Swapping residues in an antibody against a Stanieria DUF2007 protein

The starting design is an antibody Fv, a pair of heavy and light variable domains, modelled against a DUF2007 domain-containing protein from Stanieria. Nothing here was made or tested, so every structure and binding effect is a prediction.

Target sequence: MSWITVRMTKARWEAELMQQILAAYDIPSRVIDIGVGIYFGQGSQAALQVHTKNQWTALLLLSSPEDH

Starting design: VH: DVKLVESGGGLVKLGGSLKLSCAASGFTVSSALMSWVRQTPEKRLELVATITDEDGFKYHPDTMKGRFTISRDNAKNTLYLQMSSLKSEDTALYYCARIRGRRSGAIDYWGQGTTLTVSS VL: DVVMTQTPLSLPVSLGDPASISCRSSQSLVLSNGNTFLHWYLQKPGQSPKLLIYKVSNRASGVPDKFSGSGSGTDFTLKISRVEAEDQGVYFCSQSSRSNLTFGGGTKLEIK

Co-folded model of the target and the binder:
Amino acid sequence: MSWITVRMTKARWEAELMQQILAAYDIPSRVIDIGVGIYFGQGSQAALQVHTKNQWTALLLLSSPEDH
Amino acid sequence: DVKLVESGGGLVKLGGSLKLSCAASGFTVSSALMSWVRQTPEKRLELVATITDEDGFKYHPDTMKGRFTISRDNAKNTLYLQMSSLKSEDTALYYCARIRGRRSGAIDYWGQGTTLTVSS
Amino acid sequence: DVVMTQTPLSLPVSLGDPASISCRSSQSLVLSNGNTFLHWYLQKPGQSPKLLIYKVSNRASGVPDKFSGSGSGTDFTLKISRVEAEDQGVYFCSQSSRSNLTFGGGTKLEIK
């Protein structure tokens, strides 16, 4: 069972908010601090990860609620 | 009105490469979750790739990994599928598809498709 | 991946008669918040697929009320109350609840 990134955020709290969205659907996720790597100038950057078997569903659930 | 027009299909030899295009109009391609879906000669539908509406995260099923890459050009409002290491099983009609947001989860628009034929 | 099984594969129907198409998934499509991303598409001869029903029972814009969807868990049904010539084509069910987007094998509806 492996983890894959489905979002990268400027701050950890943004990834944690998205984690709460996934938790509402009982999709396990984790938040990894990435630091200032290739995203410098954005504070404490984070990655939101899910198990690979949940990747596509997570991408759908994290999308905008509806196009206008 | 929403339109999706695929192009770039054709006849390609085993192991070859080809890039498909999908010109979108009536909406901004980066505002939607976009996919490529193919229809085999047996008429089965299969997801090929998806790109997200925000930061452009990409999904490819395991059978497509390393061979196919979805991308988009927001300035041209165009979706792409780069294909390489083509196999005979990749012969299909390739559709560009728009997925409504998470409240529906469904494809609400399909293009007319572009045909890829992989020959030996 | 979630396997979607449609029955029947071929459905000859007399003009004006009702039709019913079954779709079964290899695992429950119900997410913990109650959403079920089970959809139906119609591909008329020579055309690309078009959305008919989304989330089990919601008709897409412009779809007549003779089309209705129902079901839960793993068993889903599309019903057509009165079949007309323009309803001919291949009907696909699809799920986007689990793993990735997958489709049933299709049901070809023809006027006999």

Numbering is sequential along each chain. Binder residues are marked heavy or light, and all others belong to the target. The Fv sits across two target helices and the target's tail. Residues from both chains gather around Trp56, light CDR1 covers Tyr25 and Asp26, heavy CDR2 reaches Arg7, and heavy CDR3 runs along the tail. Each round alters the running best, which begins as this design.

In round 1, heavy Leu33 of CDR1 rests against Leu60 and Ser63. Suppose someone swapped in heavy Leu33Ile. Would that be an upgrade for binding?

Prediction: Yes, an upgrade, and it is carried forward. Isoleucine keeps Leu60 and leaves Ser63, while light Ser32 gains a backbone hydrogen bond to Asp26. Branching closer to the backbone may suit this hydrophobic spot, though the contacts give no clear explanation.

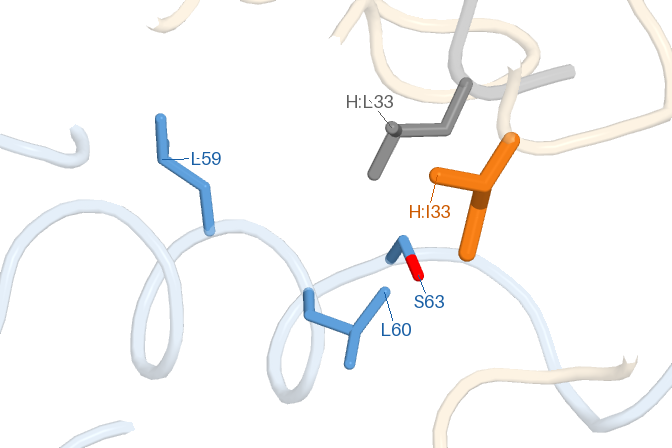
Heavy Leu33Ile near Leu59, Leu60 and Ser63, with the old side chain gray, the new one orange and target residues blue. Throughout, dashed lines are the polar contacts of just the one model drawn; only those that persist from model to model count as bonds in the text.

In round 2, heavy Tyr59 of CDR2 lies against Gln55 and Trp56. How would binding shift if the binder took on heavy Tyr59Pro?

Prediction: It would likely weaken greatly, so tyrosine stays. The variant has no reliable placement on the target. Proline removes a broad aromatic surface and a backbone hydrogen bond donor, so it may both uncover Trp56 and distort the binder's strand.

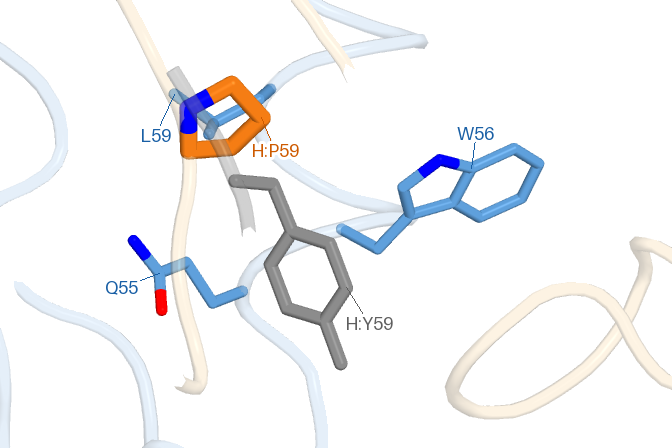
Heavy Tyr59Pro, overlaid on the earlier design's pose, beside Gln55, Trp56 and Leu59.

In round 3, heavy Arg98 at the base of CDR3 touches His68. Would the heavy Arg98Met variant bind less well than the running best?

Prediction: Yes, less well, and the swap is dropped. Methionine makes no lasting target contact, and the salt bridge from light Arg98 to Asp26 also goes. An arginine at this heavy position often braces CDR3, so the cost may partly lie in loop shape.

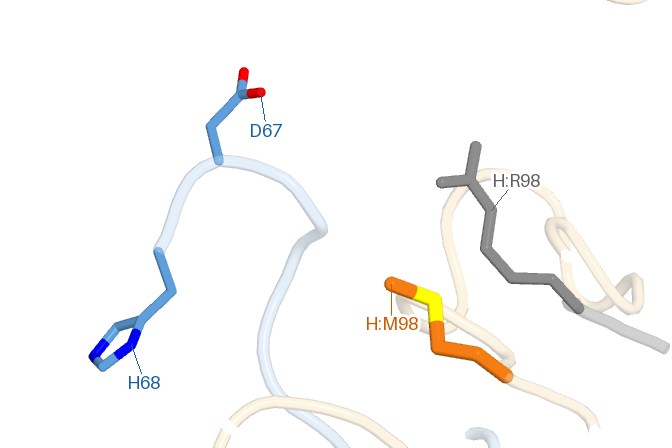
Heavy Arg98Met near Asp67 and His68.

In round 4, light Leu31 of CDR1 contacts Tyr25 and Asp26. Suppose it became phenylalanine, light Leu31Phe. Would that be an upgrade?

Prediction: Yes, and this becomes the running best. Phenylalanine gives up Asp26 but stays on Tyr25, which light Asn33 and light Asn35 now contact too. An aromatic ring plausibly suits the tyrosine and helps the loop settle around it.

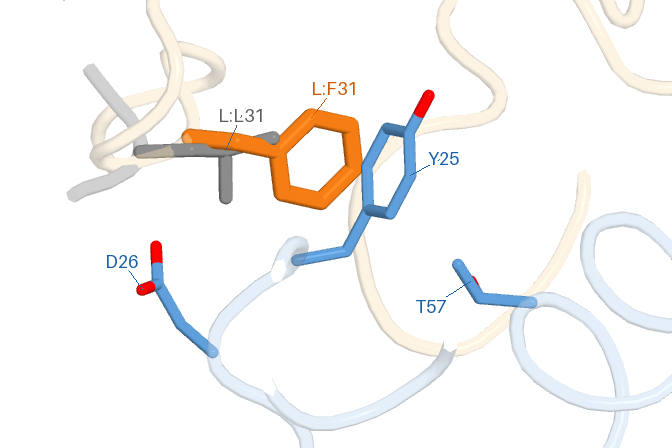
Light Leu31Phe with Tyr25, Asp26 and Thr57.

In round 5, light Ser32 hydrogen bonds to Asp26 through both backbone and side chain. How would binding shift with light Ser32Thr?

Prediction: It would probably not shift, and serine stays. Threonine preserves these bonds and presses a little against Asp26. The shared hydroxyl seems to do the same job in either residue.

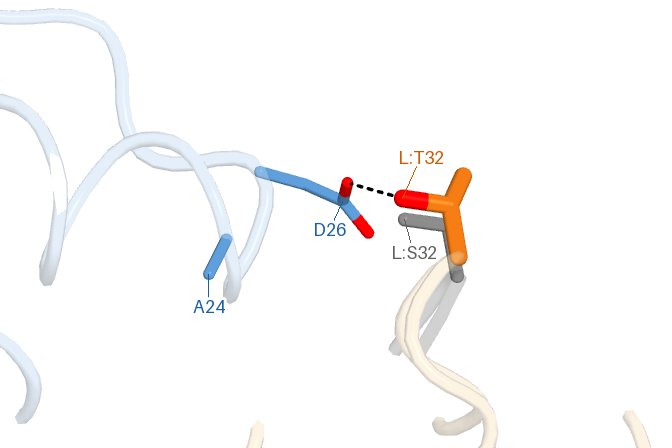
Light Ser32Thr beside Ala24 and Asp26.

In round 6, heavy Arg102 of CDR3 lies along Leu61 and Ser63, hydrogen bonds to the tail's backbone and forms a salt bridge with Glu66. Would the heavy Arg102Gly variant bind less well?

Prediction: No, about as well, so it is not adopted. Glycine only grazes the tail, but heavy Arg103 picks up contact and a backbone-directed hydrogen bond at Leu61. That neighbor may compensate for the missing side chain.

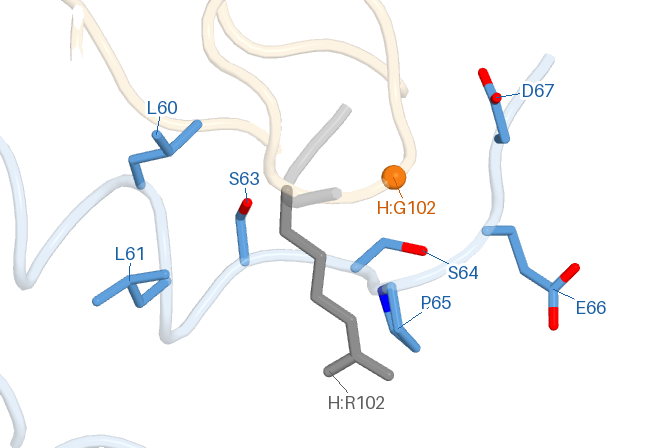
Heavy Arg102Gly along Leu60, Leu61 and the tail from Ser63 to Asp67.

In round 7, heavy Ser31 of CDR1 just brushes Pro65. Suppose someone swapped in heavy Ser31Arg. Would that improve binding?

Prediction: No, more of a wash, and serine remains. Arginine only skims His68 and finds no acidic partner, probably because it sits at the rim of the interface.

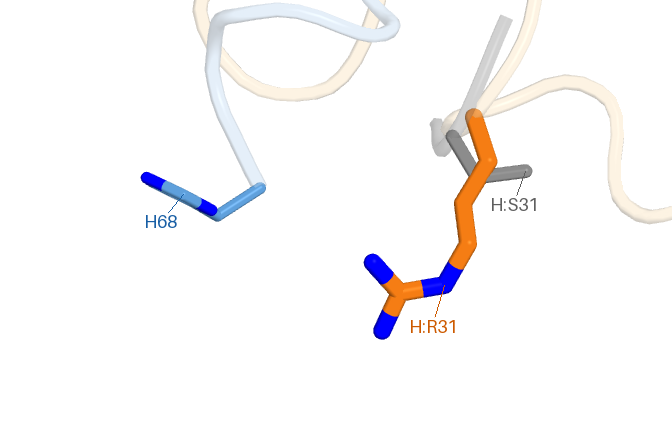
Heavy Ser31Arg near His68.

In round 8, heavy Asp55 of CDR2, which began with a salt bridge to Arg7, now scarcely reaches it. How would binding shift with heavy Asp55Glu?

Prediction: It would probably strengthen, and the swap is kept. Glutamate lies against Arg7 and restores the salt bridge. Its extra methylene likely brings the same negative charge within comfortable reach.

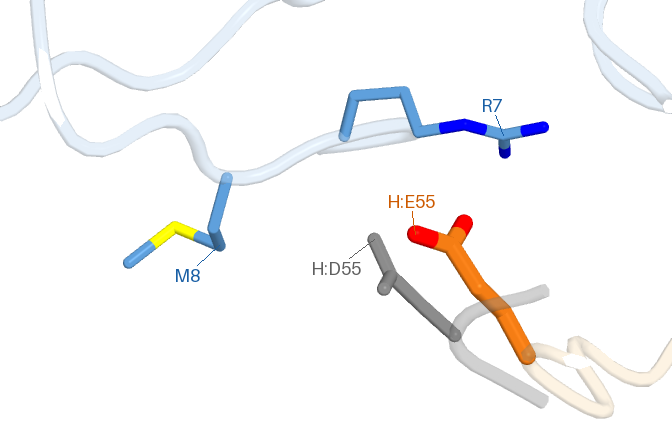
Heavy Asp55Glu beside Arg7 and Met8.

In round 9, heavy Thr50 of CDR2 both touches and hydrogen bonds to Trp56. Would the heavy Thr50Val variant bind less well than the running best?

Prediction: Yes, far less well, so threonine stays. Valine still touches Trp56 but cannot form the hydrogen bond. The two side chains are nearly the same shape, which points to the hydroxyl, probably a partner for the indole NH, as the important feature.

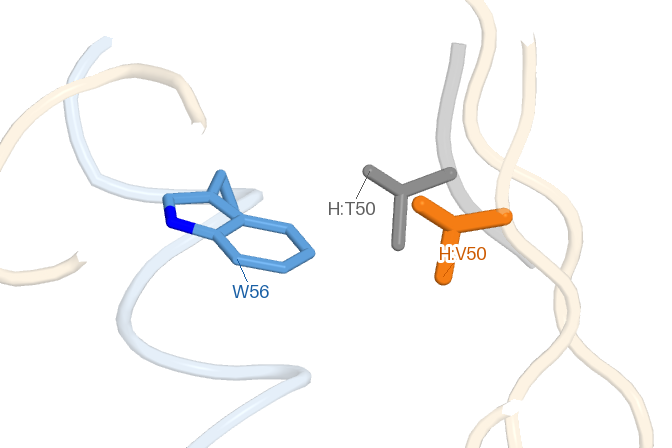
Heavy Thr50Val against Trp56.

In round 10, heavy Phe57 contacts Arg7 and Leu59, heavy Asp108 has no regular target contact, and light Ser96 touches Trp56. Suppose someone swapped in heavy Phe57Ser + heavy Asp108His + light Ser96Val. Would that be an upgrade?

Prediction: Yes, an upgrade, and all three are carried forward. Heavy Ser57 retains only Leu59, heavy His108 stays off the target, and light Val96 meets Trp56. In light CDR3, Ser97 gains a backbone hydrogen bond to Thr57, and light Arg98 bonds to the Asp26 backbone. Valine may offer Trp56 a more hydrophobic neighbor, but no single swap can be credited.

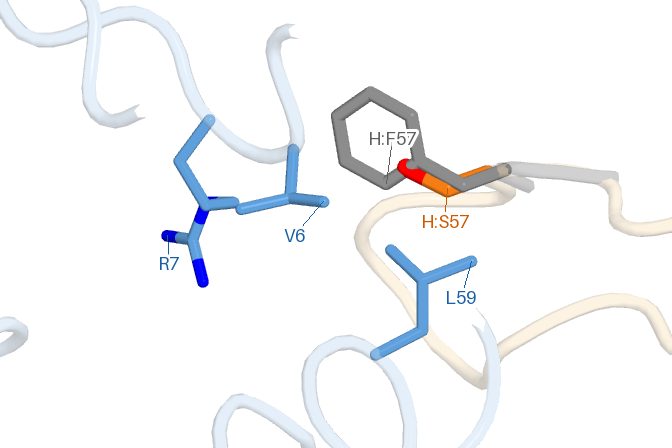
Heavy Phe57Ser with Val6, Arg7 and Leu59.

In round 11, heavy Ser104 hydrogen bonds to Asp67, light Phe31 rests on Tyr25, and the backbone of light Asn100 bonds to Thr57. How would binding shift with heavy Ser104Lys + light Phe31Gly + light Asn100Gly?

Prediction: It would likely weaken, and the set is discarded. Heavy Lys104 loses the Asp67 bond and makes only glancing contacts, light Gly31 leaves Tyr25, and light Gly100 keeps its backbone bond. Losing the ring on Tyr25 would fit round 4, but the other swaps may contribute.

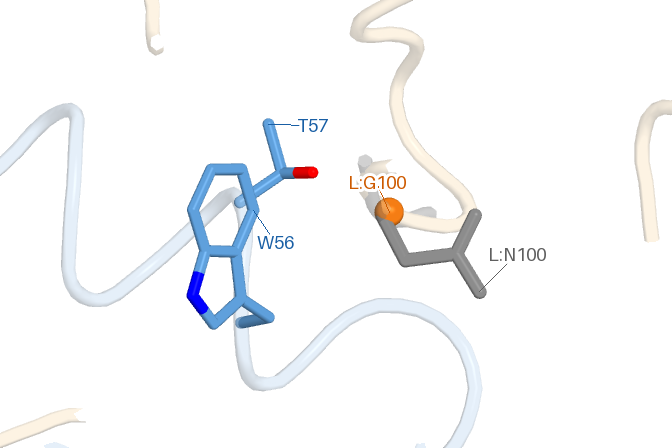
Light Asn100Gly beside Trp56 and Thr57.

In round 12, heavy Arg103 of CDR3 touches Asp67 and hydrogen bonds to it through the backbone. Would the heavy Arg103Leu variant bind less well?

Prediction: No, about as well, and the running best is unchanged. Leucine has no persistent target contact, which suggests that this link to the tail adds little.

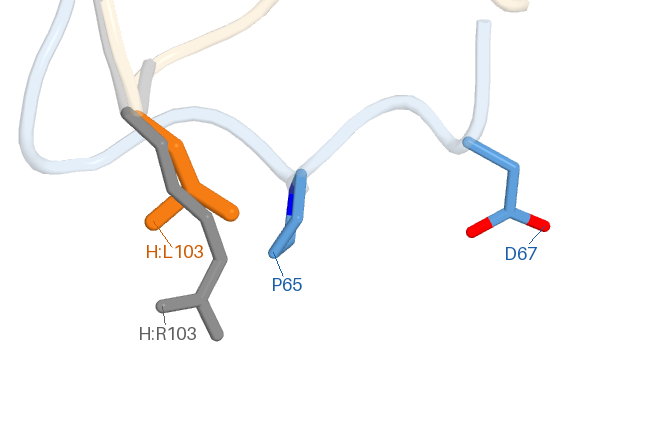
Heavy Arg103Leu near Pro65 and Asp67.

In round 13, the same heavy Arg103 still sits against Asp67. Suppose someone swapped in heavy Arg103Thr. Would that be an upgrade?

Prediction: No, another wash, so arginine stays. Threonine touches and hydrogen bonds to Glu66, and heavy Arg100 forms a salt bridge there as well. With charged, hydrophobic and polar residues faring alike, the tail is probably flexible enough to trade partners at little cost.

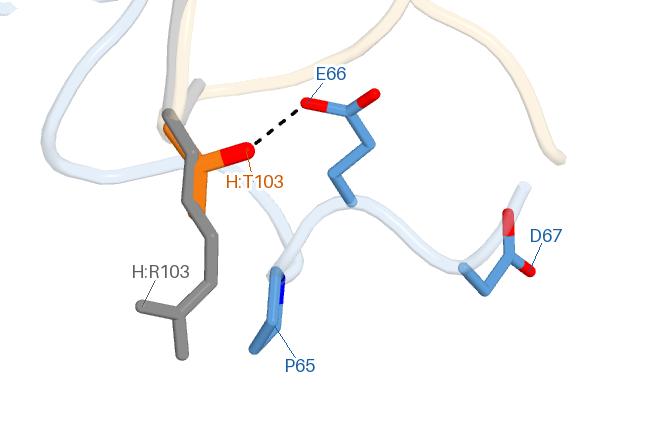
Heavy Arg103Thr with Pro65, Glu66 and Asp67.

In round 14, light Leu101 of CDR3 sits against Trp56. How would binding shift if the binder took on light Leu101Glu?

Prediction: It would likely weaken, and leucine is retained. Glutamate hardly meets Trp56, and light Ser97 and light Arg98 lose their hydrogen bonds to Thr57 and Asp26. A carboxylate is probably costly to bury beside the indole ring.

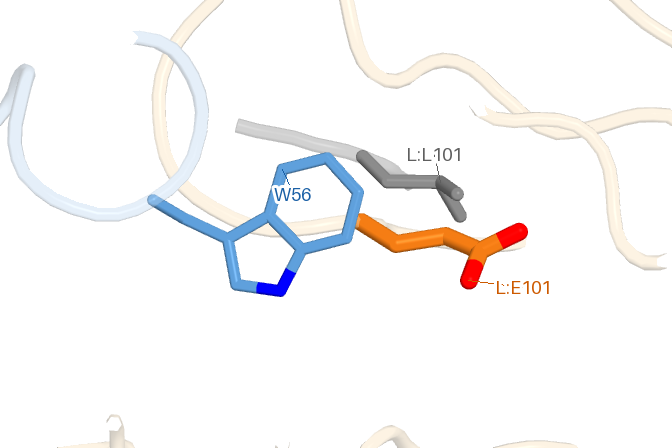
Light Leu101Glu beside Trp56.

In round 15, heavy Arg102 spans Leu60, Leu61 and the tail, heavy His108 is off the target, and light Ser99 hydrogen bonds to Asn54 and Thr57. Would heavy Arg102Ser + heavy His108Trp + light Ser99Phe bind less well than the running best?

Prediction: No, about as well, and the set is not kept. Heavy Ser102 touches Leu61 and bonds to the backbone of Ser63 and Ser64, heavy Trp108 makes no lasting contact, and light Phe99 trades the hydrogen bonds for contact with Lys53. Gains and losses may cancel, although the tolerance at heavy 102 agrees with round 6.

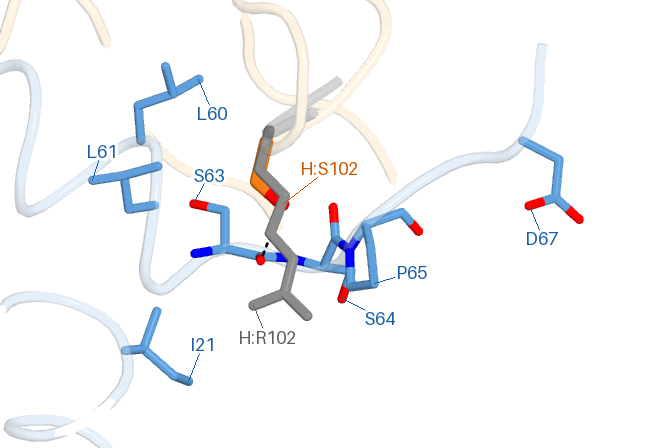
Heavy Arg102Ser among Ile21, Leu60, Leu61, Ser63, Ser64, Pro65 and Asp67.

The overall best is the design from round 10, carrying heavy Leu33Ile + Asp55Glu + Phe57Ser + Asp108His and light Leu31Phe + Ser96Val. It is predicted to bind far better than the start, and its interface is modelled with confidence.

Final design: VH: DVKLVESGGGLVKLGGSLKLSCAASGFTVSSAIMSWVRQTPEKRLELVATITDEEGSKYHPDTMKGRFTISRDNAKNTLYLQMSSLKSEDTALYYCARIRGRRSGAIHYWGQGTTLTVSS VL: DVVMTQTPLSLPVSLGDPASISCRSSQSLVFSNGNTFLHWYLQKPGQSPKLLIYKVSNRASGVPDKFSGSGSGTDFTLKISRVEAEDQGVYFCSQVSRSNLTFGGGTKLEIK

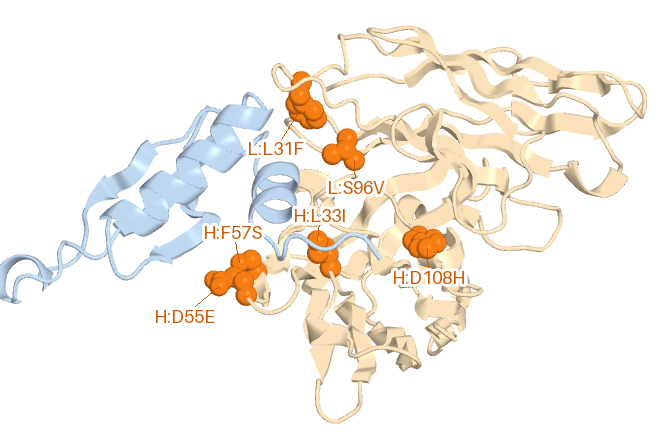
The whole final complex, with the target pale blue, the binder pale orange and side chains that differ from the start as orange spheres.

What does this target want from a binder? The predictions favor, above all, a close fit around Trp56, with a hydroxyl at heavy 50, tyrosine at heavy 59 and a hydrophobic side chain at light 101. They also favor an aromatic ring at light 31 against Tyr25, a small hydroxyl residue at light 32 for Asp26, isoleucine at heavy 33 and arginine at heavy 98. At heavy 55 they prefer an acid long enough to reach Arg7, although the final model shows contact there without the salt bridge. Heavy Ser57, heavy His108 and light Val96 are supported only as a group.

Heavy 31, 102 and 103, which face the tail, look tolerant, and new contacts there bring no predicted gain. The changes the predictions warn against are removing the hydroxyl at heavy 50, putting proline at heavy 59, replacing heavy Arg98 with methionine and placing a negative charge at light 101 beside Trp56.